Engineer: The target is the toxin CcdB: MQYHAYRNGSNSKEYPYLIDVQSDLIDLLETRMVIPLVPLAYAQHQVPVRISPIIDIEGDSFILMTSEMASVPLSILKEQICSVENQRQVIKDAVDFLFDGF

The starting nanobody, numbered sequentially along its chain, is: QVQLVESGGGMVQPGGSLRLSCAASGFNFRYSDMSWVRRAPGKGPEWVSTISPDGSDTDYADSVKGRFTISRDNAKNTLYLQMNSLKPEDTALYYCAKPSPFDRRIAAYWGQGTQVTVSS

Folding the sequences together gives this model.
Amino acid sequence: MQYHAYRNGSNSKEYPYLIDVQSDLIDLLETRMVIPLVPLAYAQHQVPVRISPIIDIEGDSFILMTSEMASVPLSILKEQICSVENQRQVIKDAVDFLFDGF
Amino acid sequence: QVQLVESGGGMVQPGGSLRLSCAASGFNFRYSDMSWVRRAPGKGPEWVSTISPDGSDTDYADSVKGRFTISRDNAKNTLYLQMNSLKPEDTALYYCAKPSPFDRRIAAYWGQGTQVTVSS
């Protein structure tokens, strides 16, 4: 479901959550487009702030790794954690920046 | 730039032991999942083992469970594979790998490998 956070089905501690950024109108696919999150405590000053904004999940802060966006099987998206629709504009701006540079 | 340099391979008799090392640079090693992958002659890559950033979560292919131990030293940016009770079927080129964010058994980056040969 678009603008929802999922626990990463790979069980990675480096990338604990994935954000679904694919339109819900495109529901005939066996995959979803996602962006992985990295805990803010793991972040270094090496990532661009605009393309990699901070996203909050249940009171903890994460870096949205927009340039690592990928298509993943639905099997990796089994545990839905929460909606991030209240942060949709921050996510959309990062995605727009990735593709259009503005 | 991600750089992974494997070492410690060699020839060993069946039942012997080897310890592989991997020097990592160009990324935040201490916050990364790390893996070992091997390629036997004429075969595709086979996942061997994965370790979490703090070393608390390890996983192994069934073929090596109980014989191989993955470990890491985050102060030295070094990944290790202790291989005990080696068998001829363990003969392969062993690669240190940084796994995919979405499947820890798939390598996103890997080095040139170190050869392990197990024969009488």

Analyst: All structures and binding outcomes here are computed, not measured.

Engineer: What is the verdict on P to R at position 101 of the binder?

Analyst: Strongly detrimental, by prediction. P101, in CDR3, rests against target Y15 while its backbone hydrogen-bonds to target N8 and S10. With arginine, no reliable complex emerges, perhaps because a charge suits this largely nonpolar spot poorly.

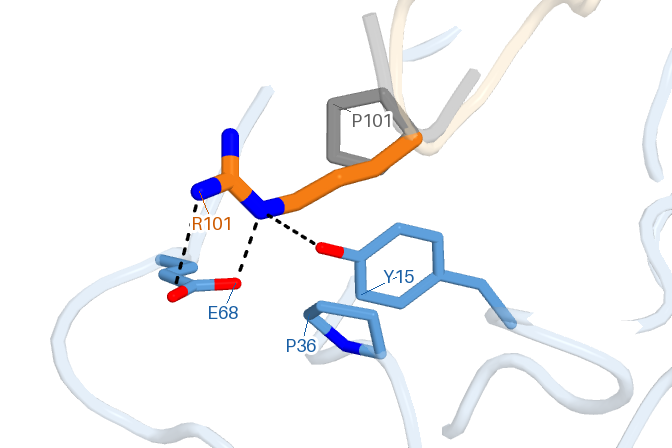
P to R at position 101, with the old side chain gray, the new one orange, and target Y15, P36 and E68 blue. Dashes in these pictures mark polar contacts in a single prediction; only those that persist from model to model count as bonds in the text.

Engineer: With N to S at position 28, S to G at 56 and P to T at 101, does the binder hold on as well?

Analyst: No, it is predicted to hold far less well. Binder N28 originally touches target Q44, and S56 grazes target K13. The variant cannot be placed confidently, so no single swap takes the blame.

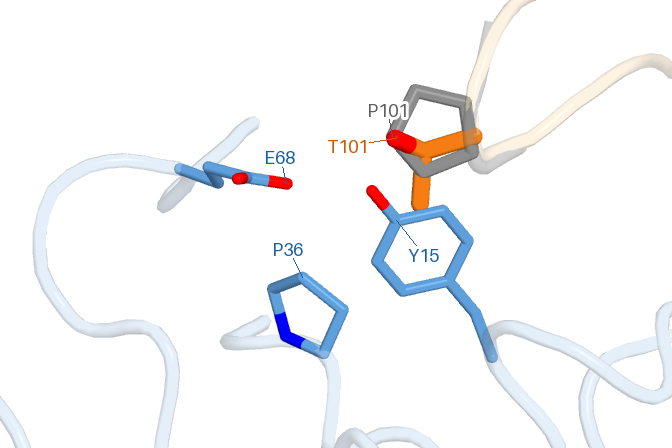
P to T at position 101, beside target Y15, P36 and E68.

Engineer: Does P to Y at position 101 give a tighter hold?

Analyst: Seemingly yes; predicted binding improves. Tyrosine keeps proline's contacts, adds packing against target L18, P36 and E68, and hydrogen-bonds to the backbone of target E68 and A70. Its ring probably fills a hollow while its hydroxyl anchors it. The binder also shifts: its D33 gives up bonds to target S12 and E14 but escapes E14's like charge, and its Y31 gains a backbone bond to E14. This becomes the working design.

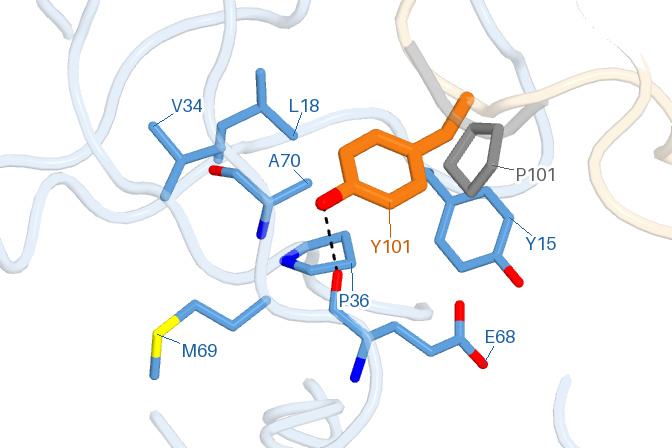
P to Y at position 101, among target Y15, L18, P36, E68 and A70.

Engineer: True or false: N to P at position 28, R to E at 30 and Y to W at 101 together weaken binding.

Analyst: True, as modelled. Binder P28 loses the bond N28 now makes to the backbone of target Y42, while position 30 has no stable contact either way. W101 reaches target V34 and V72 but drops the bonds to N8, S10 and A70. The extra packing may not repay the missing bonds.

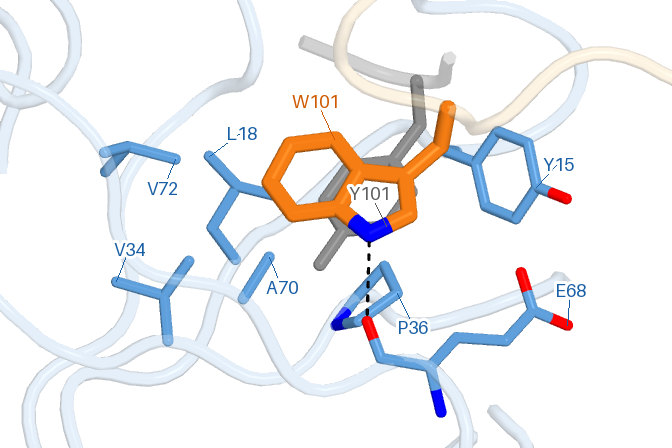
Y to W at position 101, among target Y15, V34, A70 and V72.

Engineer: In the model, does Y to V at position 31 tighten or loosen the complex?

Analyst: It tightens the modelled complex. This CDR1 residue keeps its backbone bond to target E14 and its packing against E14 and Y42, and adds target K13. A compact, branched side chain may fit more snugly here. V31 joins Y101 in the working design.

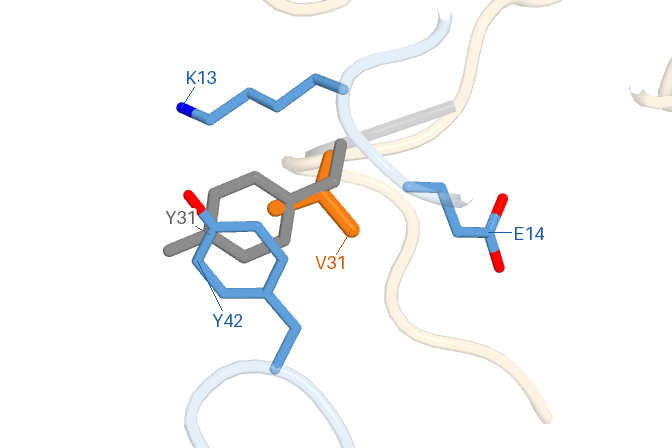
Y to V at position 31, beside target K13, E14 and Y42.

Engineer: Your verdict on G to A at position 26?

Analyst: Predicted to be neutral. Either residue only brushes target H45, so the added methyl seems to have little to do. The swap is not kept.

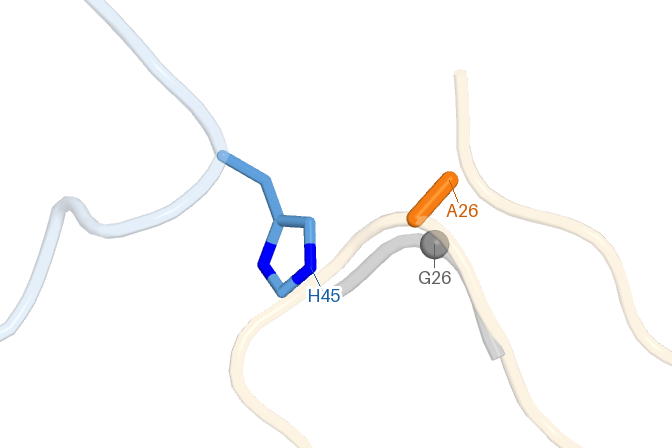
G to A at position 26, near target H45.

Engineer: With N to P at position 28, V to Y at 31 and Y to W at 101, is the hold as good as before?

Analyst: No, the computed hold is weaker. Binder Y109 gains a hydrogen bond to target E68, but the swapped positions lose theirs to target Y42, E14, N8, S10 and A70, which plausibly outweighs it.

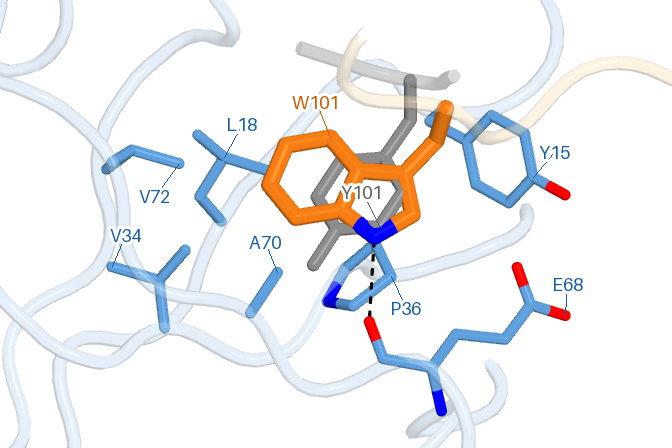
Y to W at position 101, among target L18, P36, E68 and A70.

Engineer: Does the variant with F to V at position 27, D to N at 33 and F to V at 102 grip more tightly?

Analyst: Seemingly not; its predicted grip loosens greatly. Binder F27 only skims the target, and V27 makes no lasting contact. N33 and V102 gain bonds to target S10, but V102 trades target A70 for I76, and binder V31 loses its bond to target E14. Removing two aromatic rings may undermine packing or loop shape, though neither is isolated.

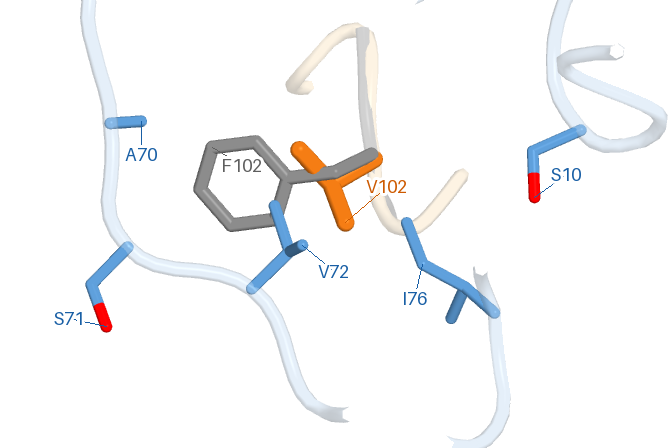
F to V at position 102, near target S10, A70, V72 and I76.

Engineer: True or false: N to R at position 28 binds less tightly than the working design.

Analyst: True, by prediction. Arginine keeps the bond to target Y42 and adds contacts with Y42 and Q44, while binder V31 loses touch with target K13. The contacts don't clearly explain the decline.

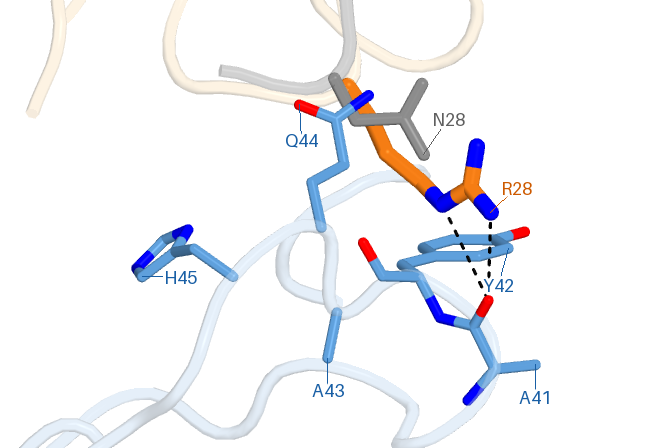
N to R at position 28, beside target Y42 and Q44.

Engineer: Do F to Q at position 27, N to S at 28 and Y to M at 101 tighten or loosen the complex?

Analyst: They loosen it sharply in the model, leaving no trustworthy arrangement. Methionine lacks tyrosine's ring and hydroxyl, but the CDR1 swaps could also contribute.

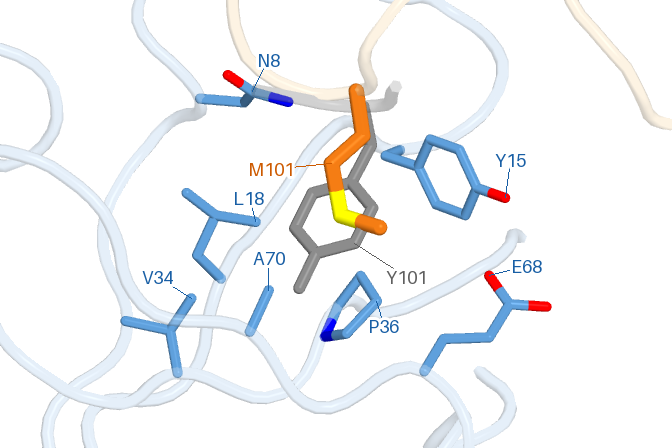
Y to M at position 101, among target Y15, P36, E68 and A70.

Engineer: And the verdict on R to Q at position 30?

Analyst: Neutral, as computed. Arginine merely grazes target Q44 and glutamine finds no steady partner, so little seems at stake. R30 stays.

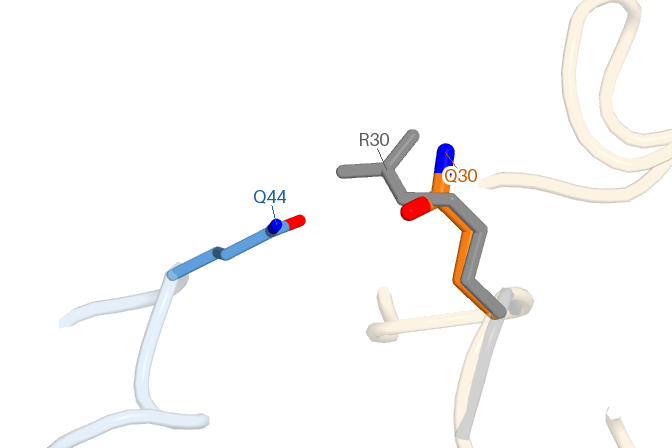
R to Q at position 30, near target Q44.

Engineer: With V to Y at position 31, S to T at 100 and Y to P at 101, does the binder still hold as well?

Analyst: No, it is expected to hold less well. This undoes both retained swaps, and position 100 has no stable contact either way. The bonds to target E68 and A70 vanish, and the binder shifts, returning its D33 to the like-charged target E14.

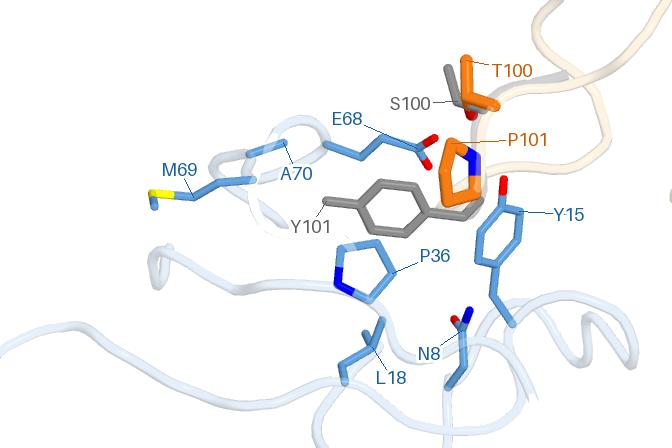
Y to P at position 101 and S to T at 100, near target Y15, P36 and E68.

Engineer: Do N to S at position 28, P to M at 53 and R to G at 104 strengthen the grip?

Analyst: Seemingly not; the modelled grip is far looser. In CDR2, M53 keeps target K13 and adds Y42, but S28 loses the Y42 bond and G104 loses a faint contact with target S10. Binder V31 also loses its bond to target E14, suggesting CDR1 is less well seated.

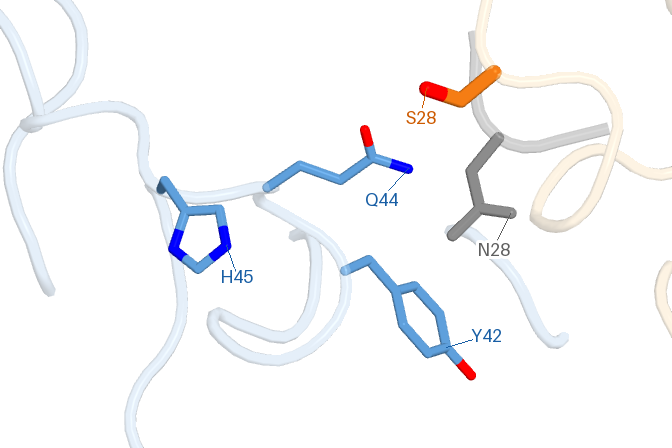
N to S at position 28, near target Y42, Q44 and H45.

Engineer: True or false: F to Y at position 102 weakens binding.

Analyst: False; predicted binding is roughly equal. Both rings lie against target A70 and V72, and a new backbone bond to target S10 brings no clear gain. The working design is unchanged.

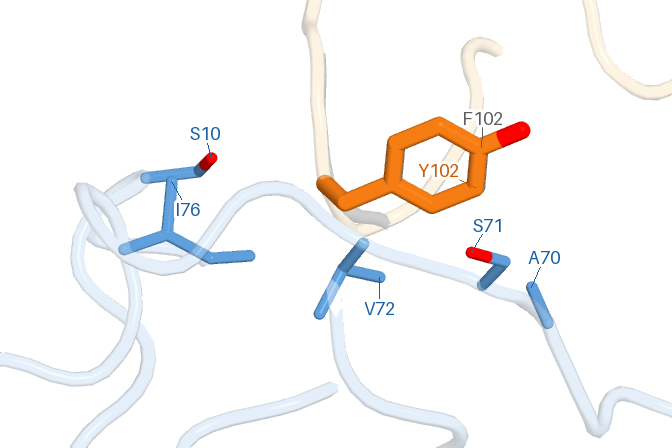
F to Y at position 102, beside target S10, A70 and V72.

Engineer: Does K to V at position 98 tighten or loosen the complex?

Analyst: It loosens the computed complex severely, with no dependable placement. Binder K98 forms a salt bridge with target E14 and a hydrogen bond to Y15. Valine's short, nonpolar side chain can supply neither.

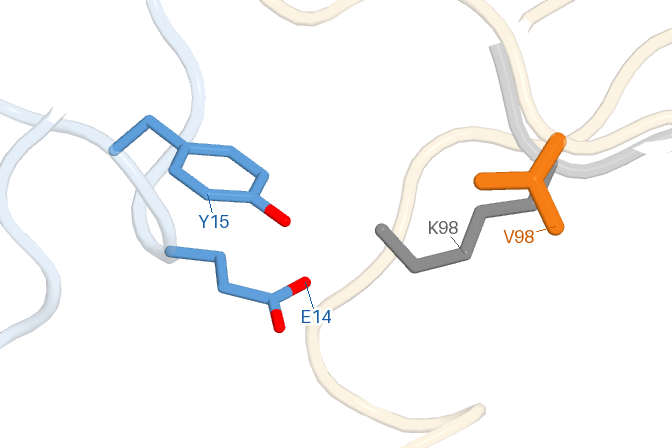
K to V at position 98, beside target E14 and Y15.

Engineer: Verdict on K to W at position 98?

Analyst: Strongly detrimental in the prediction, again without a credible complex. Small and large uncharged replacements both fail, which suggests that lysine's charge matters.

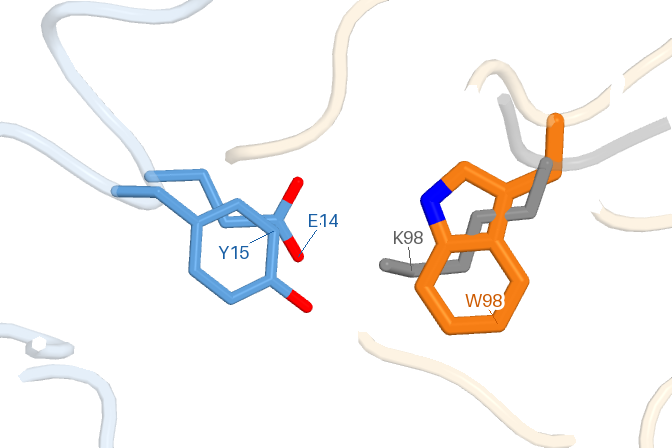
K to W at position 98, beside target E14 and Y15.

Engineer: With N to P at position 28, S to L at 100 and Y to H at 101, does the hold match the working design's?

Analyst: No, it is predicted to be far weaker, and the binder's placement is uncertain. Histidine may not reach tyrosine's partners, and proline lacks asparagine's amide, but the three effects can't be separated.

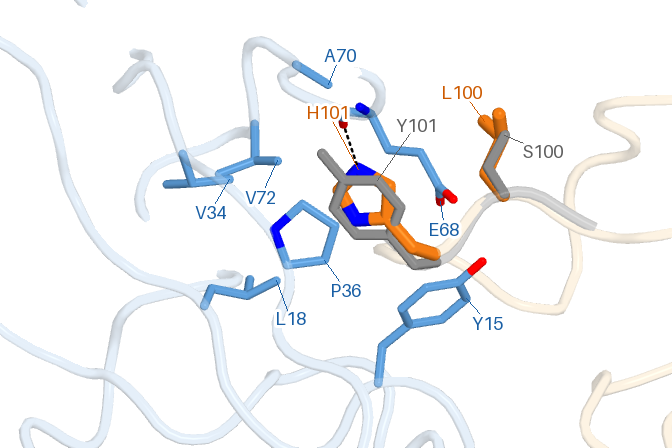
Y to H at position 101 and S to L at 100, near target Y15, E68 and A70.

Engineer: Does the variant with R to K at position 30, P to W at 53 and F to Y at 102 hold more tightly?

Analyst: Seemingly yes; the predicted hold improves, and all three swaps are kept. K30 has no steady contact, W53 lies against target K13 as proline did, and Y102 adds its backbone bond to target S10. Tryptophan's broad ring may cover that lysine better. Since Y102 alone is neutral, W53 is a plausible contributor, but no variant isolates it.

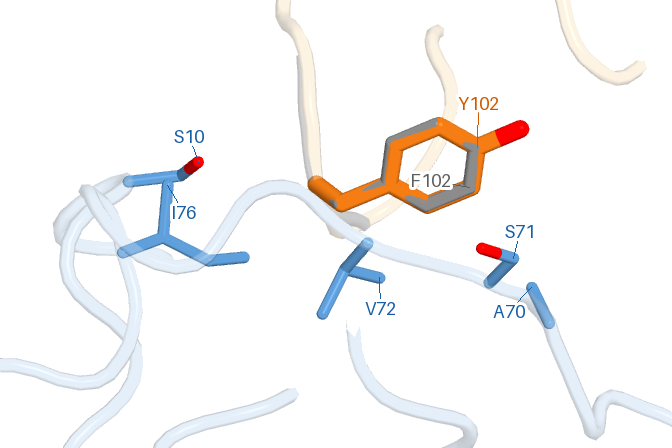
F to Y at position 102, near target S10, A70, V72 and I76.

Engineer: Which design is best overall?

Analyst: That last variant, carrying K30, V31, W53, Y101 and Y102, is predicted to bind far better than the start, with a confidently modelled interface: QVQLVESGGGMVQPGGSLRLSCAASGFNFKVSDMSWVRRAPGKGPEWVSTISWDGSDTDYADSVKGRFTISRDNAKNTLYLQMNSLKPEDTALYYCAKPSYYDRRIAAYWGQGTQVTVSS

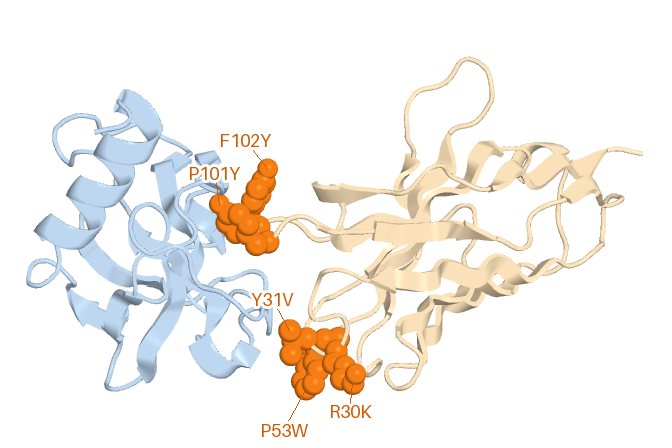
The final complex, with the target pale blue, the binder pale orange and side chains that differ from the start as orange spheres.

Engineer: What does this target want from a binder?

Analyst: The predictions favor tyrosine at binder position 101, its ring against target Y15, L18 and P36 and its hydroxyl reaching the backbone of E68 and A70. They also favor lysine at 98 opposite target E14, compact valine at 31 against target K13, E14 and Y42, and asparagine at 28 bonding to Y42's backbone. Either F or Y suits 102 over target A70 and V72, and tryptophan at 53 may help beside target K13. Binder positions 26 and 30 seem to tolerate modest changes.

They argue against removing the charge at 98, putting arginine at 28 or 101, and combining swaps that gain packing at the cost of hydrogen bonds to the target's backbone.